# Tuning a minibinder against a DUF2971 protein, swap by swap

The target is a DUF2971 domain-containing protein from Flavobacteriaceae, possibly just one domain of it: MNYYSLKLRLWDTSILDEHSDGPKVYPQANGDRISNNNGYLSKGGNFGKIFFENVVDNAPVFDYFHLYSLSYQKEYDWILLDAYSYIGQNVPSCRGFLISERLKNMLEQFEISKPFRFYKSKLMFHGKKLPYYIFHLAQNEWNNLIFESSKYFELNENGNLTQLSVSVRNRKEFKFLFKESKNKQLIWKLKLKQHSDIFYFPFIDKGGYVISEKLKNRINELGFKGFQITKLDKVEFL

The starting design is a 77-residue minibinder: MHILELYEKRYEEILDEMLYIDDPEEAKKFLKEVIEEMKANGIPRIQIRFLLKELLNHGVDNDELLEFIDFVEEAMK

Co-folded model of the target and the binder:
């Protein structure tokens, strides 16, 4: 089964080029100076800080995000994205991104690795607050690996694989091999306890969010905007 | 090369380096140096804050997360 790296478009220089004839896109959402967000998931507020492994129920609604430096300029005709990176005072500091309601509804039809939550929010666009969600994927990358069943290969210049004779029994030994192999061409065949359509794995290849081919095809079929999707070449999940 | 194209490549290098640093304090030191470099080159504060947010998403493993979250929140003020 093929897996793919899912990344947000963070810095797309085509949106900074004043001479571009294409639609202008800002992949970044800003929650600064939004008055109703004090205490939302802050370390010192009524909700404690969300840890990567801990999701919250009944999170307060984060009022809204606005597009970078554009929330005060109603006349701009921006292309709306389905996924944004976000910042802001008192927003949750968690692994995640801001997604459209239609993307949330689609993701709910797939196997999302647990724990996860969608926290209700909005995006200010042309004077309207559109329903958007903070997608928090709190899955721990180490809890789903079966280290003793994973295999590691070195790819030589002739395209042949040689299985490494290494003992990797825990995350410490995994990270040692990862660092020791920085300048080598390794193929990592990682055994998972459970497969899902979206999970987190920051090591090897592109790092970050990993999606199944089924989910990648659905994203492309429905034309969701805001992602960069790349095939994983150096890691396989078994 | 436009300065933002240079920082697009720099972002990927920073992300890659973060995963190879074992010691959280060394990682924070590295990031402080990167932040000061960006400020010296005139990169707006808002873009630096987005870099830090995306490093939380992609450049930090779960073993270091709590300490890195505190660093990111302080730097994002």
């Amino acid at each position: 089964m093929n897996y793919y790296s899912l990344k947000l478009r963070l810095w797309d220089t085509s949106i900074l080029d004043e001479h571009s004839d294409g639609p202008k896109v800002y992949p970044q959402a800003n929650g600064d100076r939004i008055s109703n967000n004090n205490g939302y998931l802050s370390k010192g507020g009524n909700f404690g800080k969300i840890f990567f492994e801990n999701v919250v129920d009944n999170a307060p609604v984060f009022d809204y995000f606005h597009l970078y430096s554009l929330s005060y300029q109603k006349e701009y005709d921006w292309i709306l994205l389905d996924a944004y990176s976000y910042i802001g005072q008192n927003v949750p500091s968690c692994r995640g991104f801001l997604i459209s309601e239609r993307l949330k509804n689609m993701l709910e039809q797939f196997e999302i690795s647990k724990p996860f939550r969608f926290y209700k929010s909005k995006l200010m666009f042309h004077g309207k607050k559109l329903p958007y969600y903070i997608f928090h994927l709190a899955q721990n990358e180490w809890n789903n690996l079966i280290f003793e069943s994973s295999k590691y290969f070195e790819l030589n210049e002739n395209g042949n694989l040689t299985q490494l004779s290494v003992s990797v029994r825990n995350r410490k030994e995994f990270k040692f091999l990862f660092k020791e192999s920085k300048n080598k061409q390794l193929i990592w065949k990682l055994k998972l306890k459970q497969h899902s359509d979206i999970f987190y794995f920051p090591f090897i290849d592109k790092g970050g969010y990993v999606i199944s081919e089924k989910l990648k095809n659905r994203i492309n079929e429905l034309g969701f905007k805001g992602f960069q999707i790349t095939k994983l070449d150096k890691v396989e999940f078994l | 090369m436009h300065i933002l194209e240079l920082y697009e490549k720099r972002y990927e290098e920073i992300l890659d380096e973060m995963l190879y640093i074992d010691d959280p304090e060394e990682a924070k030191k590295f990031l402080k140096e990167v932040i000061e470099e960006m400020k010296a080159n005139g990169i707006p504060r808002i873009q630096i804050r987005f870099l830090l947010k995306e490093l939380l998403n992609h450049g930090v493993d779960n073993d270091e997360l709590l300490e890195f979250i505190d660093f990111v929140e302080e730097a994002m003020k």

Every structure and outcome here is computed, and none is measured.

In the starting model, binder helix 1 reaches from the target's L10 and W11 to its F178, K179 and F203. Helix 3 lies against target strand residues Q28, S85, Y86 and I87. Helix 4 and the loop before it meet the target's F52, E141, R171 and K175. Each round applies one or two swaps to the running best.

## Round 1: R49Y/F50L

The R49Y/F50L variant is predicted to bind less tightly than the starting design. On helix 3, tyrosine keeps R49's contact with target I87 but cannot replace its salt bridge to target D32. The smaller L50 still touches the target's Q28 and I87, but gives up A29, S85 and Y86. Either loss could be responsible, and neither swap is kept.

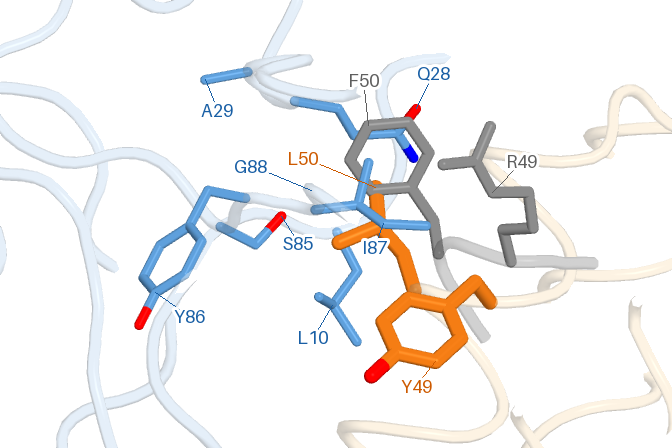
R49Y/F50L near target Q28, S85, Y86 and I87, with old side chains gray, new ones orange and target residues blue. Here and below, any dashes link polar atoms that lie close in one sampled model; the text goes by what most predictions agree on, which may be fewer bonds.

## Round 2: I46F

Carrying I46F, the binder is expected to match the running best. On helix 3, isoleucine rests against target Y68 and I87, while phenylalanine only grazes the target's Y26, S69 and I87. The larger ring seems to find no snug seat, and I46 stays.

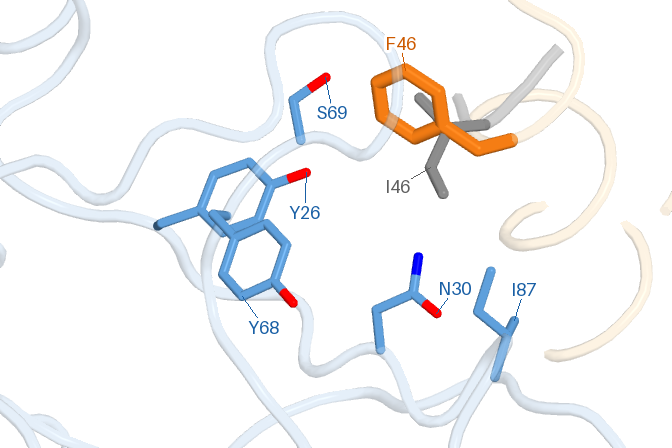
I46F beside target Y26, Y68, S69 and I87.

## Round 3: L66V

If the binder takes L66V, the complex is predicted to form about as readily. Leucine on helix 4 packs against target F51, whereas the shorter valine just brushes target K49, F52 and E53. That packing appears dispensable, but with no gain the swap is dropped.

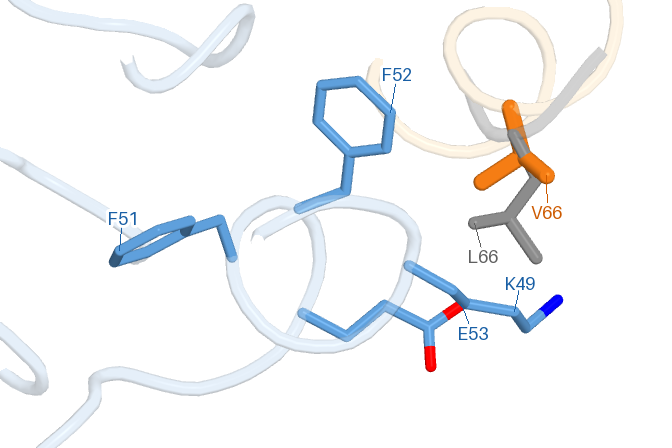
L66V with target K49, F51, F52 and E53.

## Round 4: E17Y

With E17Y in place, modelled binding is about as good as the running best's. Neither side chain at this helix 1 position makes lasting contact with the target, which probably explains why trading a charge for a ring matters so little. E17 remains.

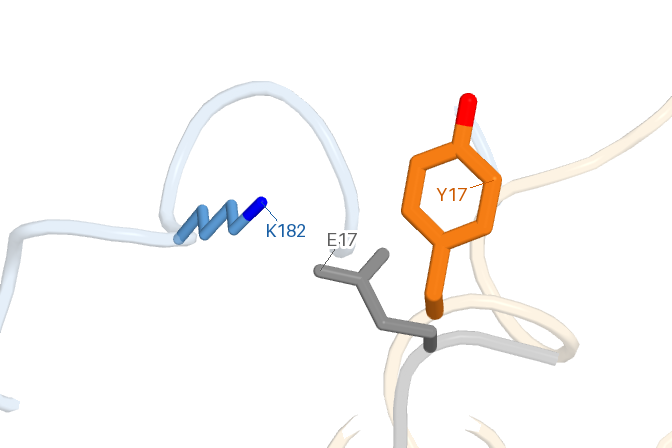
E17Y and target K182.

## Round 5: L15Y

L15Y: no real change in predicted binding. Leucine on helix 1 skims target K206, and tyrosine skims the neighboring G207 instead. The extra bulk adds no firm contact, and the starting design is still the running best.

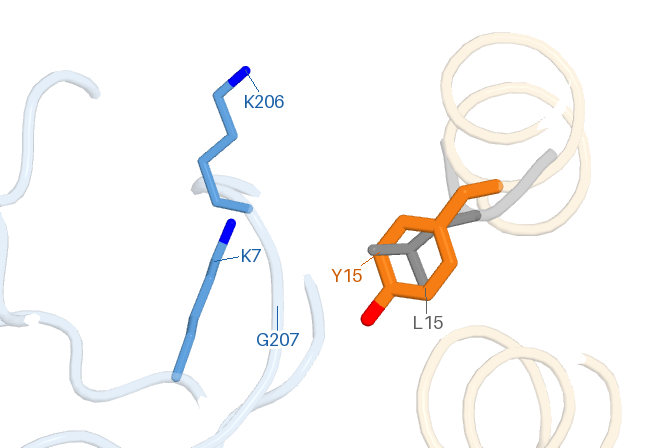
L15Y near target K7, K206 and G207.

## Round 6: H58Q

The H58Q variant is predicted to bind more tightly than the running best. Histidine on helix 3 sits loosely among target K7, Y200, G207 and G208. Glutamine hydrogen-bonds to the backbone of target K206, plausibly because its flexible arm can deliver an amide where a rigid ring cannot reach. Elsewhere, binder I21 gains a backbone hydrogen bond to target K179. H58Q is carried forward.

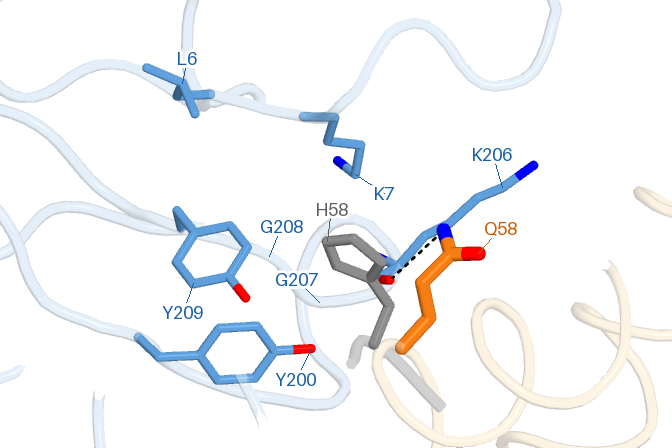
H58Q among target K7, Y200, K206, G207 and G208.

## Round 7: I21W/N62K

Carrying I21W/N62K, the binder is expected to underperform the running best. Tryptophan keeps the loop's backbone bond to target K179 and adds nothing new. On helix 4, N62 touches target R95 and hydrogen-bonds to the backbone of target Q139. Lysine trades these for contact with target A138 and a backbone bond to target E141.

The binder's R49 also loses its salt bridge, and its L19 loses contacts with target K179 and K206. The blame cannot be divided, and both swaps are dropped.

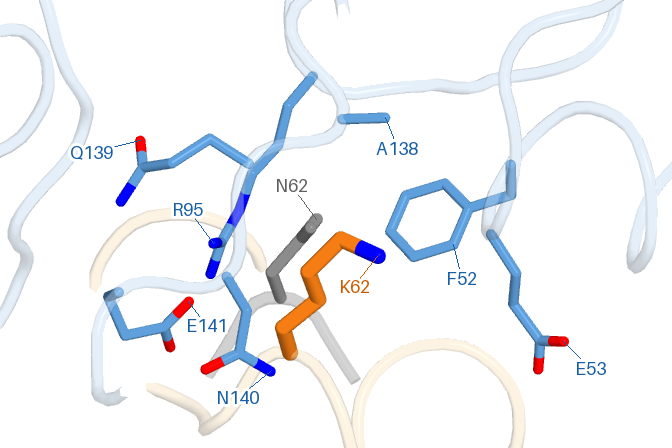
N62K with target R95, A138, Q139 and E141.

## Round 8: N62S/L66M

If the binder takes N62S/L66M, the complex is predicted to form more readily. Serine gives up the bond to target Q139, but hydrogen-bonds to target R95 and E141 and nestles against N140. A small hydroxyl seems well suited to this polar corner. Methionine keeps L66's current contact with target F52 and touches target G48 in place of K49.

Binder Q58 also gains a backbone-to-backbone bond with target F203. Neither swap is tested alone, so the pair shares the credit and joins the running best.

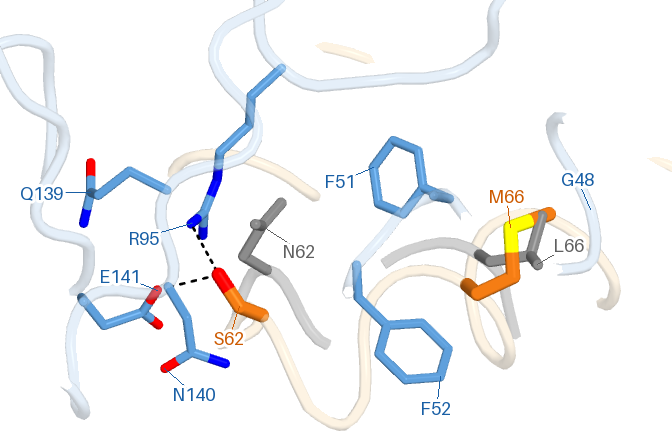
N62S/L66M near target G48, F52, R95, N140 and E141.

## Round 9: Y11L/N57D

With Y11L/N57D in place, modelled binding is worse than the running best's. On helix 1, leucine loses Y11's packing against target W11 and only brushes target L10. On helix 3, aspartate keeps hydrogen bonds to target R95 and Y200 and adds a salt bridge with R95, but no longer packs against Y200. Binder Q58 also lets go of the target's K206 backbone. These losses may outweigh the new charge pair, and neither swap is kept.

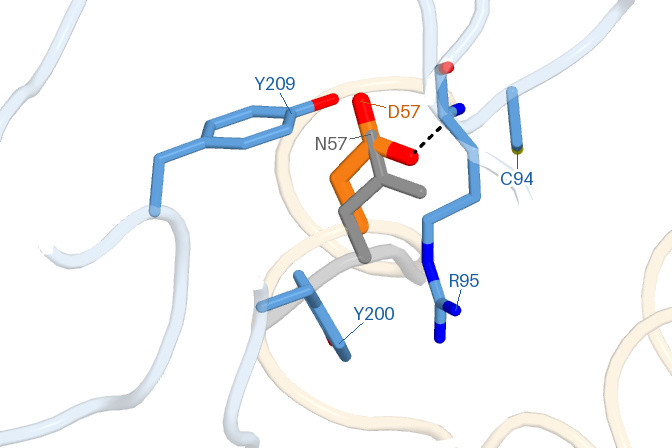
N57D beside target C94, R95 and Y200.

## Round 10: D22Q

D22Q: a better binder, by prediction. In the loop after helix 1, aspartate now makes only glancing contact with target K179. The longer, neutral glutamine packs against target F176 and K179 and hydrogen-bonds to the F176 backbone, while binder I21 regains a backbone bond to K179. Reach and hydrogen bonding appear to be worth more here than a charge opposite the lysine. D22Q is carried forward.

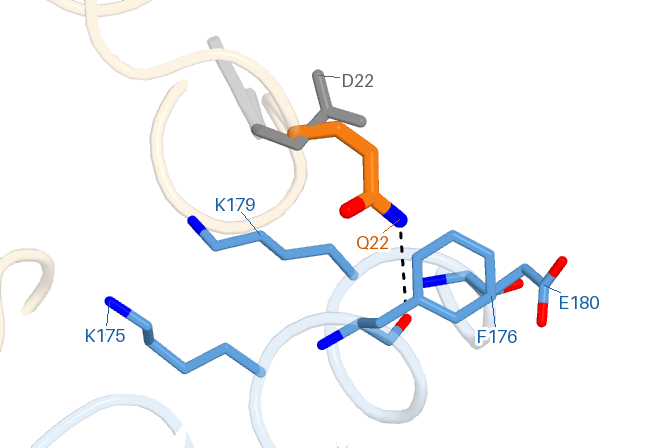
D22Q with target K175, F176 and K179.

## Round 11: Q58Y

The Q58Y variant is predicted to bind less tightly than the running best. Tyrosine packs against target K7, G208 and Y209, but forfeits Q58's hydrogen bonds to target Y200, F203 and K206. Binder L19 and I21 also lose their backbone bonds to target K179. Ring packing looks like a poor substitute for this polar network, so Q58 stays.

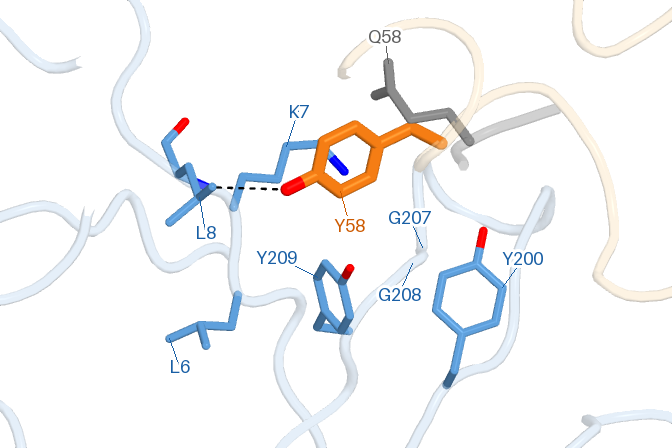
Q58Y among target K7, Y200, G208 and Y209.

## Round 12: Q58E

Carrying Q58E, the binder is expected to fall short of the running best. Glutamate forms a salt bridge with target K7 and keeps the backbone bond to target Y200, but the bonds to target F203 and K206 disappear. It has nearly glutamine's shape, yet its charged side chain cannot donate a hydrogen bond, a likely reason for the drop. The swap is discarded.

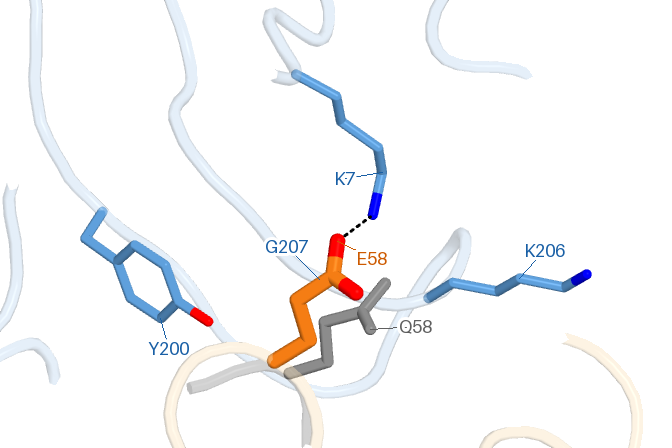
Q58E near target K7, Y200, K206 and G207.

## Round 13: L19V

If the binder takes L19V, the complex is predicted to form about as readily. Valine on helix 1 loses the backbone bond to target K179 but, like leucine, packs against target F178 and F203. Covering those rings may be what counts here. L19 is retained.

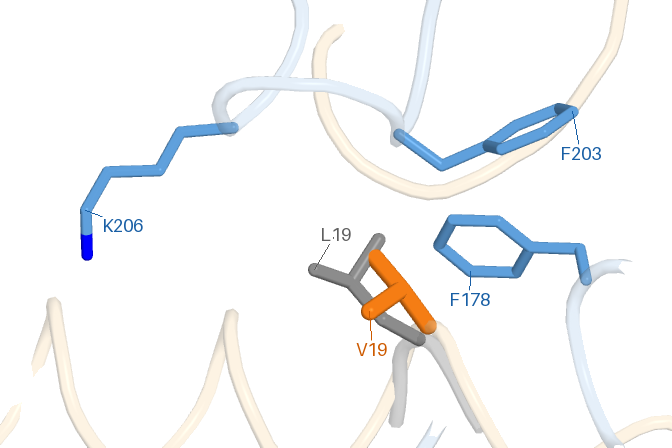
L19V beside target F178, F203 and K206.

## Round 14: E5M

With E5M in place, modelled binding is on a par with the running best's. Glutamate, early in helix 1, hardly reaches target W11, while methionine packs against target T13 and L16. The contacts do not explain why this added packing brings no gain, and the swap is left behind.

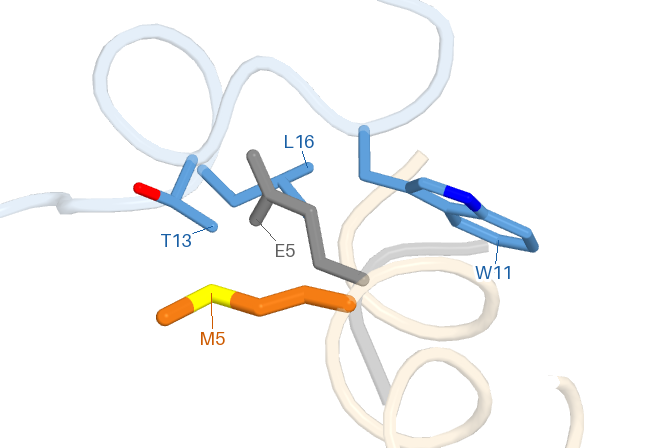
E5M with target W11, T13 and L16.

## Round 15: Y20K/Q58E

Y20K/Q58E: a far worse binder, by prediction. On helix 1, Y20 lies against target F178, K179 and K182, and lysine keeps only the K182 contact. E58 again pairs with target K7, without Q58's hydrogen bonds.

Q58E alone costs less in round 12, so the extra damage points to Y20K, at least in this pairing. It probably hurts by removing ring packing and placing a positive charge beside target lysines. Both swaps are dropped.

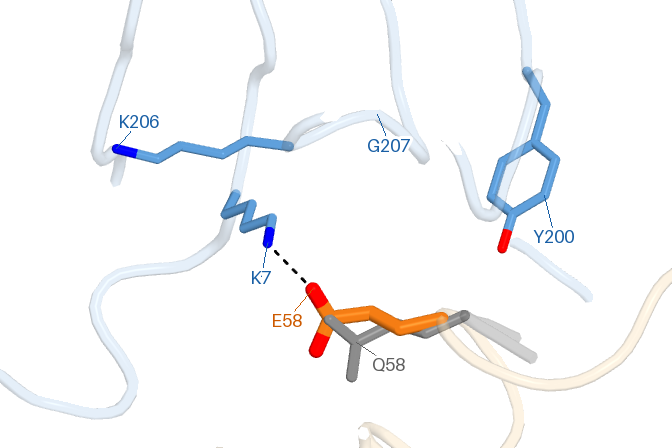
Q58E with target K7, Y200, K206 and G207.

## Round 16: E12D

The E12D variant is predicted to bind about as tightly as the running best. Both acids form a salt bridge from helix 1 to target K206, so the shorter side chain apparently reaches far enough. E12 stays.

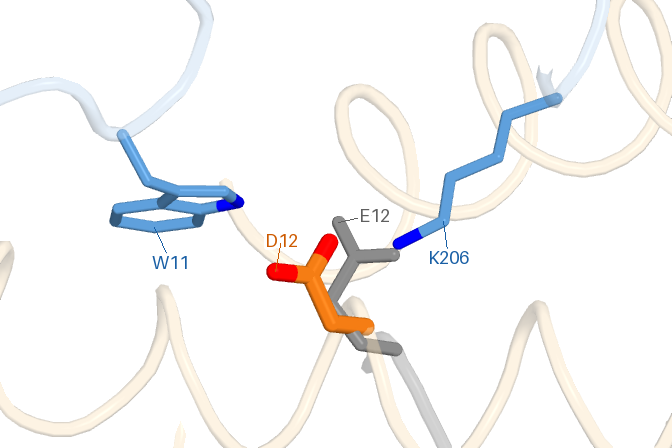
E12D near target W11 and K206.

## The final design

The best design overall comes from round 10 and carries D22Q/H58Q/N62S/L66M. It is predicted to bind far better than the start, with a confidently modelled interface.

Its sequence is: MHILELYEKRYEEILDEMLYIQDPEEAKKFLKEVIEEMKANGIPRIQIRFLLKELLNQGVDSDELMEFIDFVEEAMK

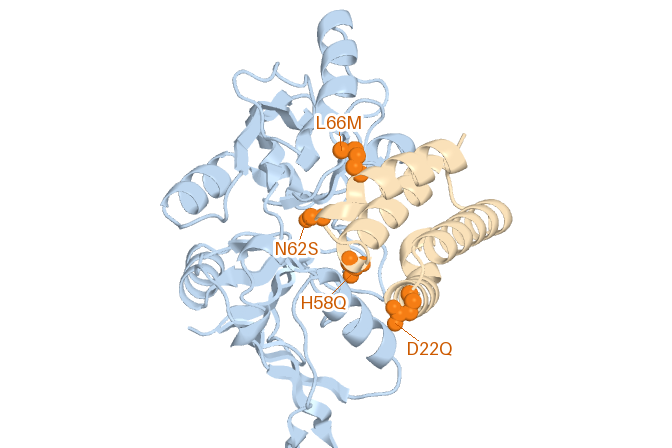
The whole final complex, with the target pale blue, the binder pale orange and the side chains that differ from the start as orange spheres.

## What this target wants

The predictions favor neutral polar side chains that can hydrogen-bond to the target's backbone. The clearest cases are glutamine at binder position 58, bonding to target K206, and glutamine at 22, bonding to target F176. As a pair, they also favor a small serine at 62, by target R95 and E141, and methionine at 66, against target F52.

The modelled packing calls for a ring at binder position 20 and an aliphatic side chain at 19, both against target F178. Leucine and valine serve about equally at 19, as does either acid at 12, opposite target K206. The binder's R49, F50, Y11 and N57 look worth keeping, though each is changed only as part of a pair.

The predictions argue against histidine, tyrosine or glutamate at binder position 58, against lysine at 20, and against the I21W/N62K combination. Larger rings at 15, 17 and 46 bring no expected gain, and a new salt bridge is no reason to give up established hydrogen bonds or packing.